The target, an LTXXQ motif family protein from Flavobacteriaceae, has this sequence: MKKIVLTLLLVVAFTTAYGQNKYQERQNKYFVEAAAKEFNLDEQQQKDLTEIRTTMVLAYGESQKAFTAGDITKEEKKAKNREASKAFNNAVIKLTGKNYKELAPFFQRMRDELKGVK

The starting design is a 92-residue minibinder: SKEEREEFKKVMRDIIEDNLEDLIKLLEKKGGYKEAVAKLKALLKALPTSDPDDVFDAFVKVAVSLVAKSDDKDVREQAFWVLTMLIALLPP

Structure prediction before any mutation:
Amino acid sequence: MKKIVLTLLLVVAFTTAYGQNKYQERQNKYFVEAAAKEFNLDEQQQKDLTEIRTTMVLAYGESQKAFTAGDITKEEKKAKNREASKAFNNAVIKLTGKNYKELAPFFQRMRDELKGVK
Amino acid sequence: SKEEREEFKKVMRDIIEDNLEDLIKLLEKKGGYKEAVAKLKALLKALPTSDPDDVFDAFVKVAVSLVAKSDDKDVREQAFWVLTMLIALLPP
């Protein structure tokens, strides 16, 4: 219940402020499909990656909102973002078997390609 | 909308600033990264008045170089975090 309410509030806030809900879904699908092709991920791995990326994106949005509202400090925002990023990176390393040096070109390519997703 | 994109840019600047500061602090603590530190400090100074995408693209270049070349695991991890931030912060 609490997770669902928090998720719905974040989605509403993004839709109102950014109009991004449908863009985020298409961007996430693009990222996961590209990763599956690049790293030969099966269907369950793709589902897991979708959830992990969505969690990271929502965590960044929530921590920034809380900081702007004065509910957390700058250091708490940075710690929350670090935790979200570490969880995402660890999941990607586990799924792919690649190290940071090997993953960096893919992440950099994703930035360029994801900008073009509508 | 234009308003939504400008609000996203403000959020993006905040997060880029935080990551620039953290990476600079780590590199200064480790030592031996004077050129990278100088580049990152220049980006931090430019950030308030620049398109955050342009600052971020330049930040990524420094981060990729650090991931590729540094022998320090902490530096590689922190620099890679910059690339992870790319995946989280996409403009509308």

The site is largely helical. The binder's fourth helix lays Phe80, Leu83, Thr84 and Ile87 against a mostly hydrophobic surface that includes target Met56, Phe88, Leu103 and Phe107. Around it, acidic binder side chains pair with target Lys74, Lys77, Lys78 and Arg111. All structures and binding outcomes here come from prediction rather than measurement. Every substitution is made in the binder.

Would aspartate 14 to tyrosine make the starting design bind any differently? Yes, it is predicted to bind more weakly. The aspartate, in the first helix, only grazes target Lys77, and the tyrosine finds no lasting partner. A negative charge may suit this lysine-rich neighborhood better than a ring does. The starting design stays.

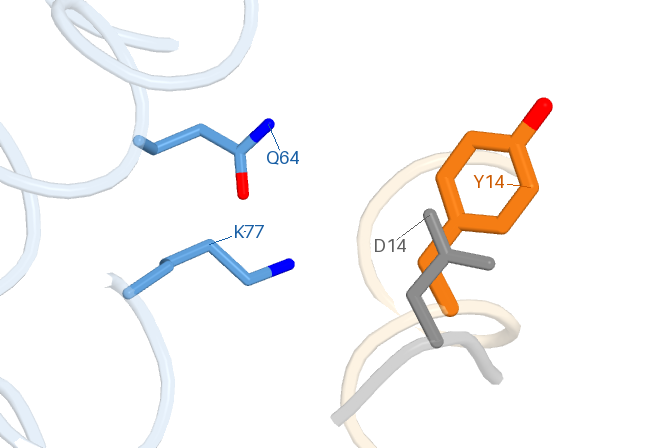
Aspartate 14 to tyrosine, with the old side chain in gray, the new one in orange, and target Gln64 and Lys77 in blue. Dashes in these pictures mark polar contacts in a single prediction; the text follows the consensus of the predictions, so the two can differ.

Is it true that tryptophan 81 to glutamate would leave binding unaffected? No, predicted binding rises. The tryptophan, in the fourth helix, rests against target Arg82 and Ser85. Glutamate forms a salt bridge with that arginine while touching target Ser85 and Lys86, so this basic patch seems to prefer a complementary charge to aromatic bulk. This candidate becomes the best design so far.

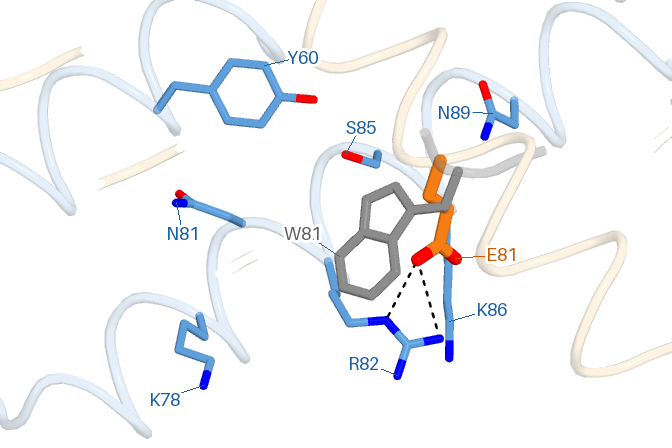
Tryptophan 81 to glutamate, with target residues including Arg82, Ser85 and Lys86.

Can you tell me whether leucine 83 to phenylalanine compromises binding? Yes, predicted binding is severely compromised. Leucine, in the fourth helix, lies against target Ala104 and Phe107. Phenylalanine keeps both and reaches target Gln108, but the first helix loses its contacts with target Ala13 and Phe14. The rigid ring may shift how the binder sits, and leucine stays.

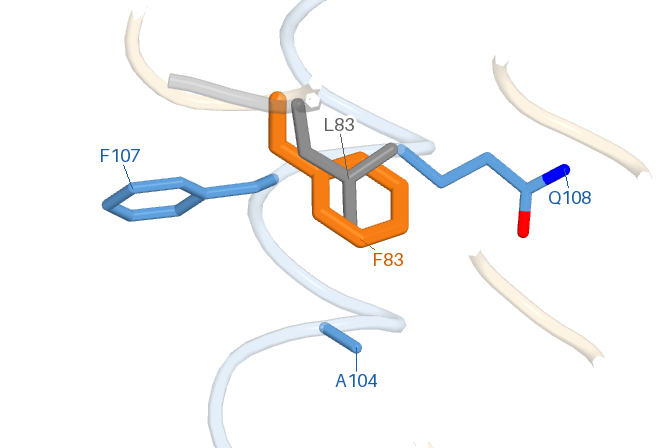
Leucine 83 to phenylalanine, beside target Ala104, Phe107 and Gln108.

Are valine 64 to methionine and leucine 83 to methionine together expected to increase affinity? No, essentially no change is expected. Position 64, in the third helix, touches target Gln108 either way, while Met83 keeps leucine's partners and adds that same glutamine. A flexible chain may adapt where a ring cannot, although the pairing obscures each substitution's own effect. Neither is kept.

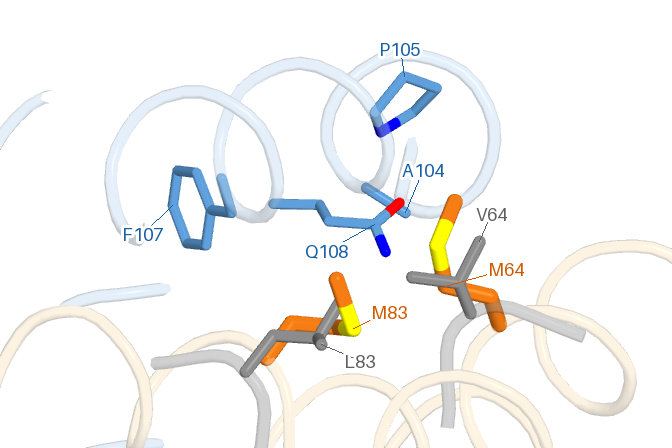
Valine 64 to methionine and leucine 83 to methionine, with target Ala104, Pro105, Phe107 and Gln108.

Does phenylalanine 80 to tyrosine sacrifice binding strength? Yes, a great deal of predicted strength is lost. The phenylalanine sits among target Asn89, Tyr100, Leu103, Ala104 and Phe107, and tyrosine keeps all but the alanine. Burying a hydroxyl without a hydrogen-bond partner is costly, which may explain why so small an addition matters. Phenylalanine remains.

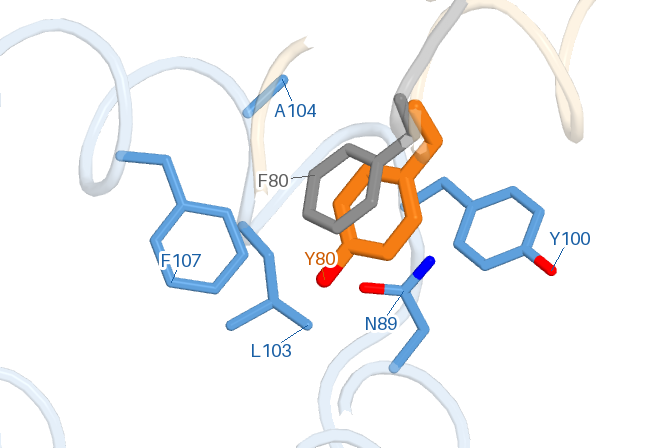
Phenylalanine 80 to tyrosine, among target Asn89, Tyr100, Leu103, Ala104 and Phe107.

Were the binder to carry threonine 84 to isoleucine, how would it fare? It is predicted to do worse than the best design so far. Threonine nestles against target Met56, Ser85 and Phe88 and hydrogen-bonds to target Asn89. Isoleucine reaches target Phe107 but loses the asparagine altogether. Extra hydrophobic bulk appears a poor trade for a compact polar fit, so threonine stays.

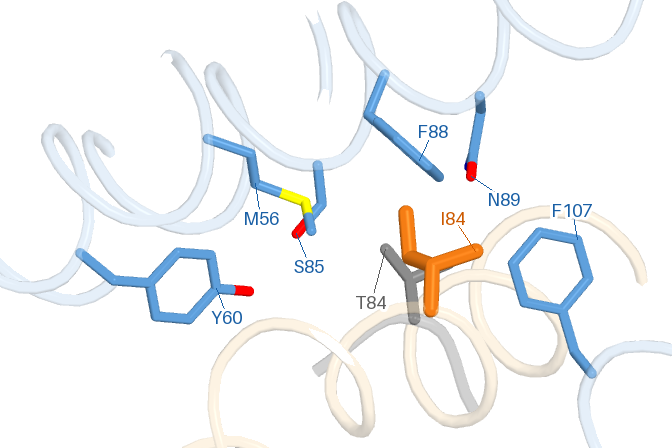
Threonine 84 to isoleucine, with target residues including Met56, Phe88, Asn89 and Phe107.

Would isoleucine 15 to methionine, together with arginine 76 to isoleucine, change binding? Yes, stronger binding is predicted. In the first helix, position 15 gives up target Phe14 for glancing contacts with target Gln64, Lys77 and Asn81. In the fourth, Ile76 settles against target Tyr100, which the arginine only brushes, and binder Val67 and Ser70 gain backbone hydrogen bonds with target Lys101. Closer seating there could explain the gain, but neither substitution can be credited alone. Both join the best design so far.

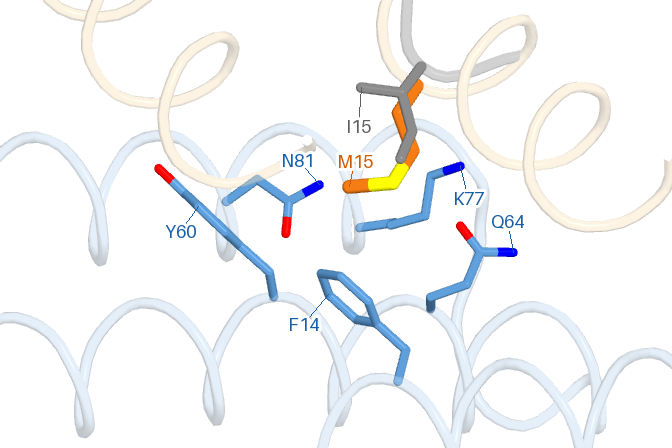
Isoleucine 15 to methionine, with target Phe14, Tyr60, Gln64, Lys77 and Asn81.

Is it true that glutamate 81 to glutamine and threonine 84 to asparagine would leave binding unaffected? No, predicted binding drops. Neutral Gln81 loses the salt bridge to target Arg82. Asn84 still hydrogen-bonds to target Asn89, but exchanges target Ser85 for Phe107. The missing charge, the altered fit or both could be responsible, and the pair is set aside.

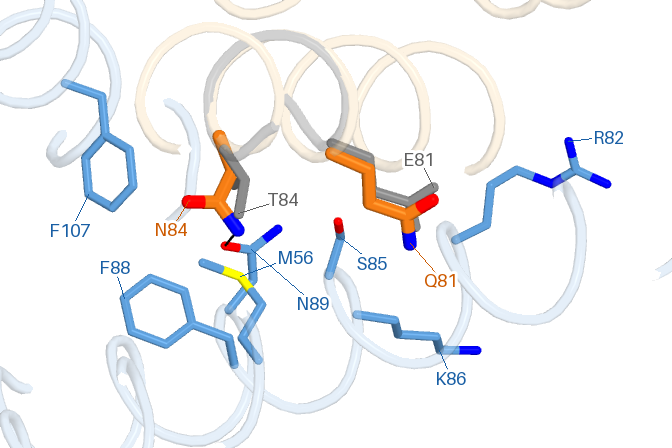
Glutamate 81 to glutamine and threonine 84 to asparagine, with target residues including Arg82, Ser85 and Asn89.

Can you tell me whether valine 67 to glutamate, with serine 70 to glutamine, compromises binding? Yes, the predicted loss is large. Val67, in the third helix, fits against target Tyr100, Lys101 and Ala104, which glutamate hardly reaches. In the following loop, Gln70 has no stable contact, and the backbone hydrogen bonds from binder positions 67, 68 and 70 to target Lys101 disappear. A nearby lysine evidently does not guarantee a salt bridge. Neither substitution goes forward.

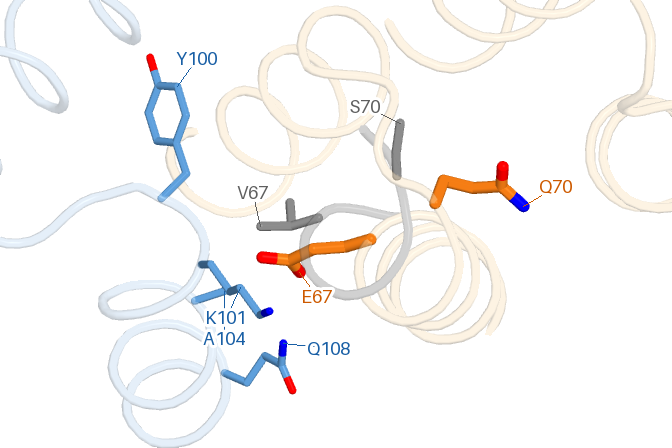
Valine 67 to glutamate and serine 70 to glutamine, with target Tyr100, Lys101, Ala104 and Gln108.

Were the binder to carry threonine 84 to leucine, how would it fare? Far worse than the best design so far, by prediction. Leucine still touches target Met56, Phe88 and Asn89, but cannot make threonine's hydrogen bond. It also reaches target Phe107, while binder Leu83 loses that contact, suggesting that the larger side chain disturbs its neighbor. Threonine is retained.

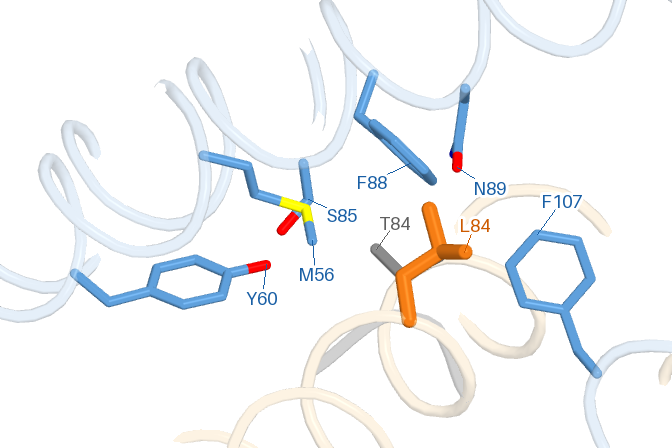
Threonine 84 to leucine, with target residues including Met56, Phe88, Asn89 and Phe107.

Would valine 11 to arginine, together with threonine 84 to tryptophan, change binding? Yes, much weaker binding is predicted. In the first helix, Arg11 loses valine's contact with target Gln64 and finds no steady replacement. Trp84 keeps a hydrogen bond to target Asn89 and extends to target Phe31, Val92 and Phe107. Its bulk may be too much for the site, though the arginine could share the blame. Both are dropped.

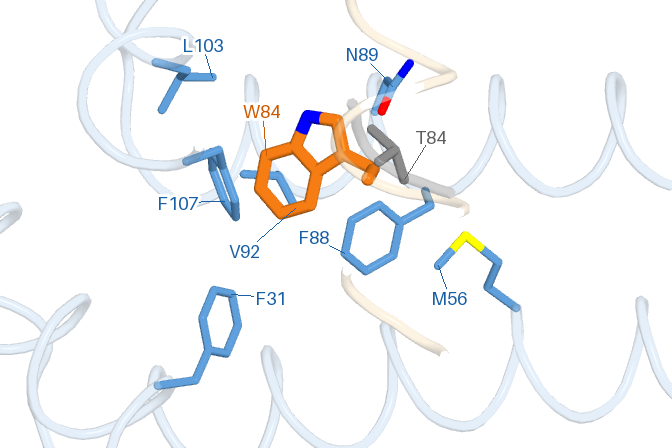
Threonine 84 to tryptophan, with target residues including Phe31, Asn89, Val92 and Phe107.

Are glutamate 81 to aspartate and methionine 85 to valine expected to increase affinity? No, it is expected to stay about level. Aspartate preserves the salt bridge to target Arg82 and adds a hydrogen bond to target Asn89. One helical turn along, Met85 lies against target Tyr60 and Asn81, whereas valine only skims the surface. Either acid seems workable at 81, although a gain and a loss could be canceling. The best design so far is unchanged.

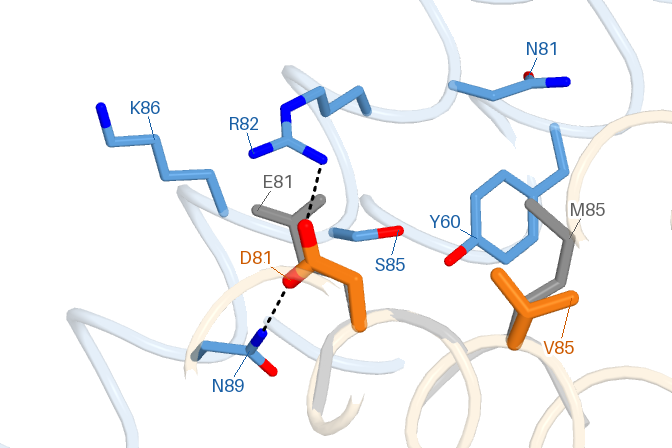
Glutamate 81 to aspartate and methionine 85 to valine, with target residues including Tyr60, Arg82 and Asn89.

Does phenylalanine 56 to leucine sacrifice binding strength? No, predicted strength is preserved. Both side chains lean from the third helix onto target Arg111, so this contact does not appear to need an aromatic ring. With no clear gain, phenylalanine stays.

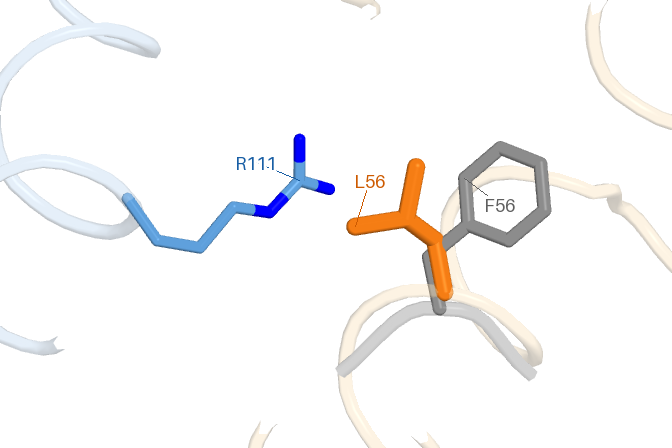
Phenylalanine 56 to leucine, beside target Arg111.

Were the binder to carry proline 91 to tryptophan, how would it fare? It is predicted to be on par with the best design so far. Proline, in the binder's tail, makes a backbone hydrogen bond with target Tyr23, which tryptophan merely brushes. This edge of the interface seems forgiving, but the large ring adds little and is not kept.

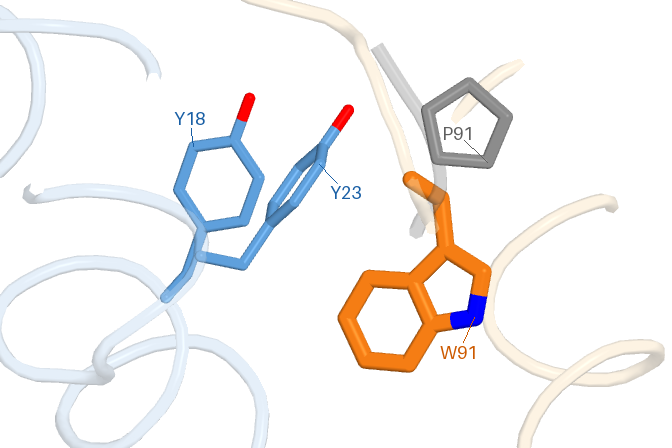
Proline 91 to tryptophan, near target Tyr18 and Tyr23.

Would phenylalanine 80 to tryptophan change binding? Yes, predicted binding is far weaker. Tryptophan keeps target Asn89, Leu103 and Phe107 but loses target Tyr100 and Ala104, and binder Val67 and Ser70 lose their hydrogen bonds to target Lys101. Taken with the tyrosine result, this suggests a pocket closely matched to phenylalanine, which stays.

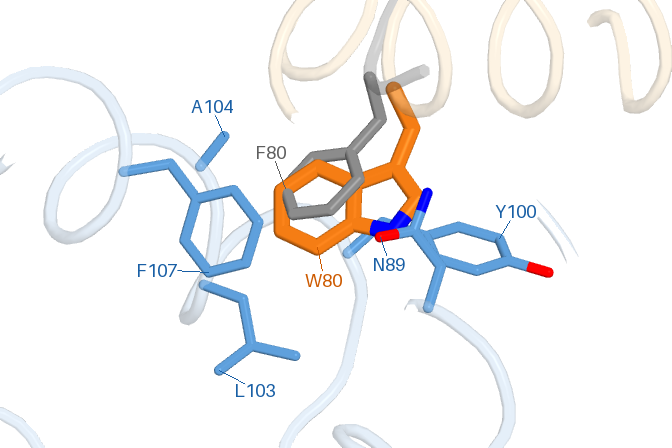
Phenylalanine 80 to tryptophan, among target Asn89, Tyr100, Leu103, Ala104 and Phe107.

Is it true that leucine 86 to glycine would leave binding unaffected? No, predicted binding rises. Near the end of the fourth helix, this position hydrogen-bonds to target Arg111 through the backbone, and glycine does so too. Neighboring binder Ile87 gains contacts with target Phe88 and Leu114. Glycine usually destabilizes a helix, but here less bulk or a freer backbone may let the helix end settle closer. This candidate becomes the best design so far.

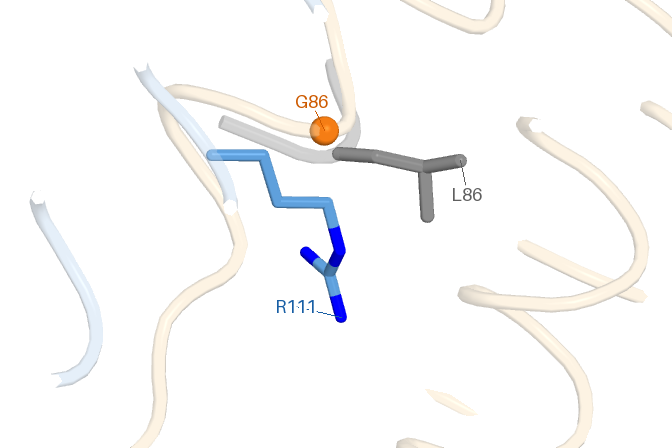
Leucine 86 to glycine, beside target Arg111.

Can you tell me whether leucine 90 to isoleucine compromises binding? No, predicted binding is intact. This tail position keeps its backbone hydrogen bond to target Tyr23 and its contact with target Leu114, while exchanging target Arg111 for Lys115. The two isomers seem to serve about equally, and leucine remains.

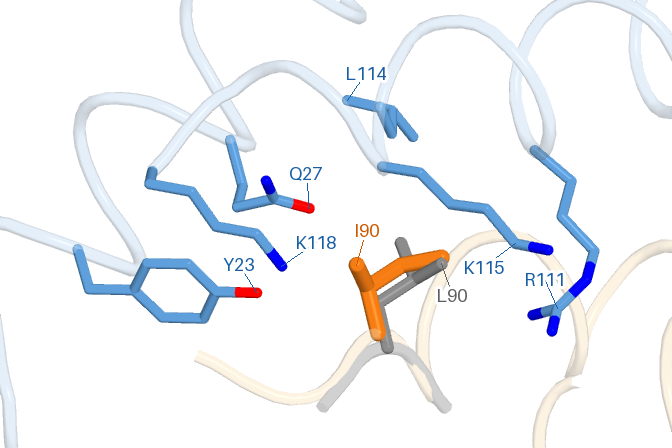
Leucine 90 to isoleucine, with target residues including Tyr23, Arg111, Leu114 and Lys115.

Is alanine 88 to leucine expected to increase affinity? No, no real change is expected. At the end of the fourth helix, alanine touches target Tyr60, and leucine adds target Val57. Meanwhile, the first helix loses salt bridges to target Lys74 and Lys77, perhaps offsetting the added hydrophobic contact. Alanine is kept.

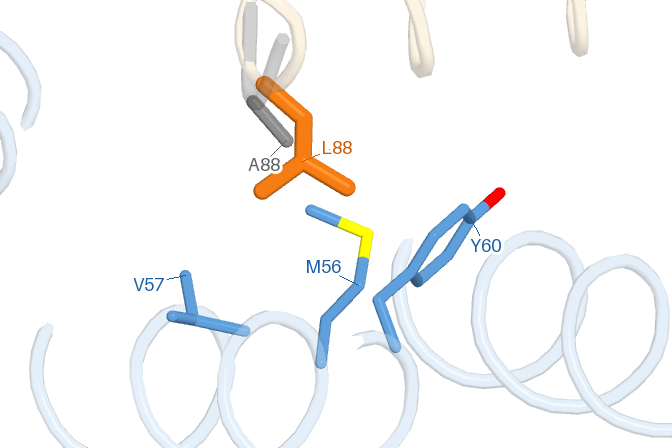
Alanine 88 to leucine, with target Met56, Val57 and Tyr60.

Does methionine 12 to glutamate sacrifice binding strength? Yes, this candidate is predicted to fare far worse, and it cannot be placed on the target with confidence. Met12, in the first helix, has only a marginal contact with target Arg111, so the interface does not explain the result. A charge here might disrupt the binder's own fold. Methionine stays.

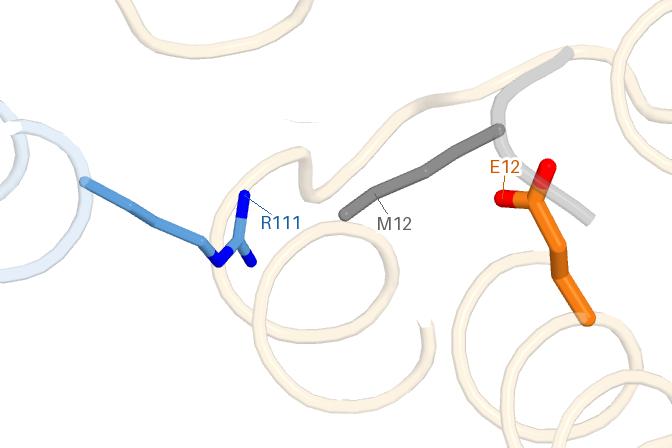
Methionine 12 to glutamate, laid onto the earlier design's pose, with target Arg111.

The best design overall carries isoleucine 15 to methionine, arginine 76 to isoleucine, tryptophan 81 to glutamate and leucine 86 to glycine. Its interface is modeled with confidence, and it is predicted to bind far better than the starting design. Its sequence is: SKEEREEFKKVMRDMIEDNLEDLIKLLEKKGGYKEAVAKLKALLKALPTSDPDDVFDAFVKVAVSLVAKSDDKDVIEQAFEVLTMGIALLPP

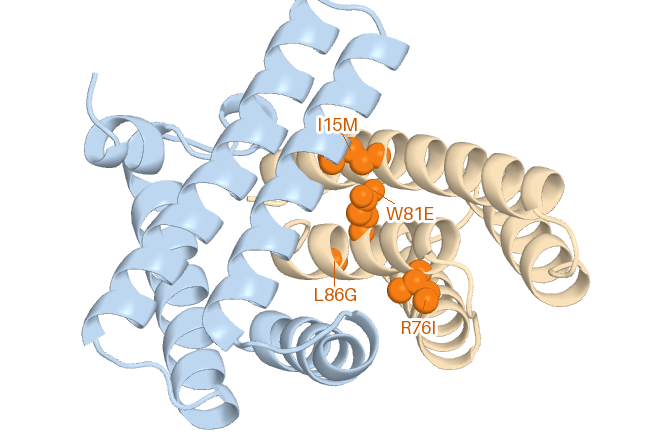
The whole final complex, with the target in pale blue, the binder in pale orange, and side chains that differ from the start as orange spheres.

So what does this target want from a binder? The predictions favor a closely fitted fourth helix, with phenylalanine at 80, a nonaromatic hydrophobic side chain such as leucine at 83, and small, hydrogen-bonding threonine at 84. Binder Ile87 also sits deep in the modeled interface, though no candidate varies it. Around that core, they favor an acid at 81 facing target Arg82, and glycine at 86. They also support hydrophobic side chains at 67 and 76 against target Tyr100, although that evidence comes from paired substitutions. Acids on the first and third helices meet the target's basic rim, while binder positions 56, 88, 90 and 91 tolerate the alternatives tried without benefit.

The predictions argue against larger rings at 80, a ring at 83, bulkier side chains at 84, tyrosine at 14, glutamate at 12, and changes that undo the backbone hydrogen bonds to target Lys101. In these models, reaching additional target residues matters less than matching the size and chemistry of each site.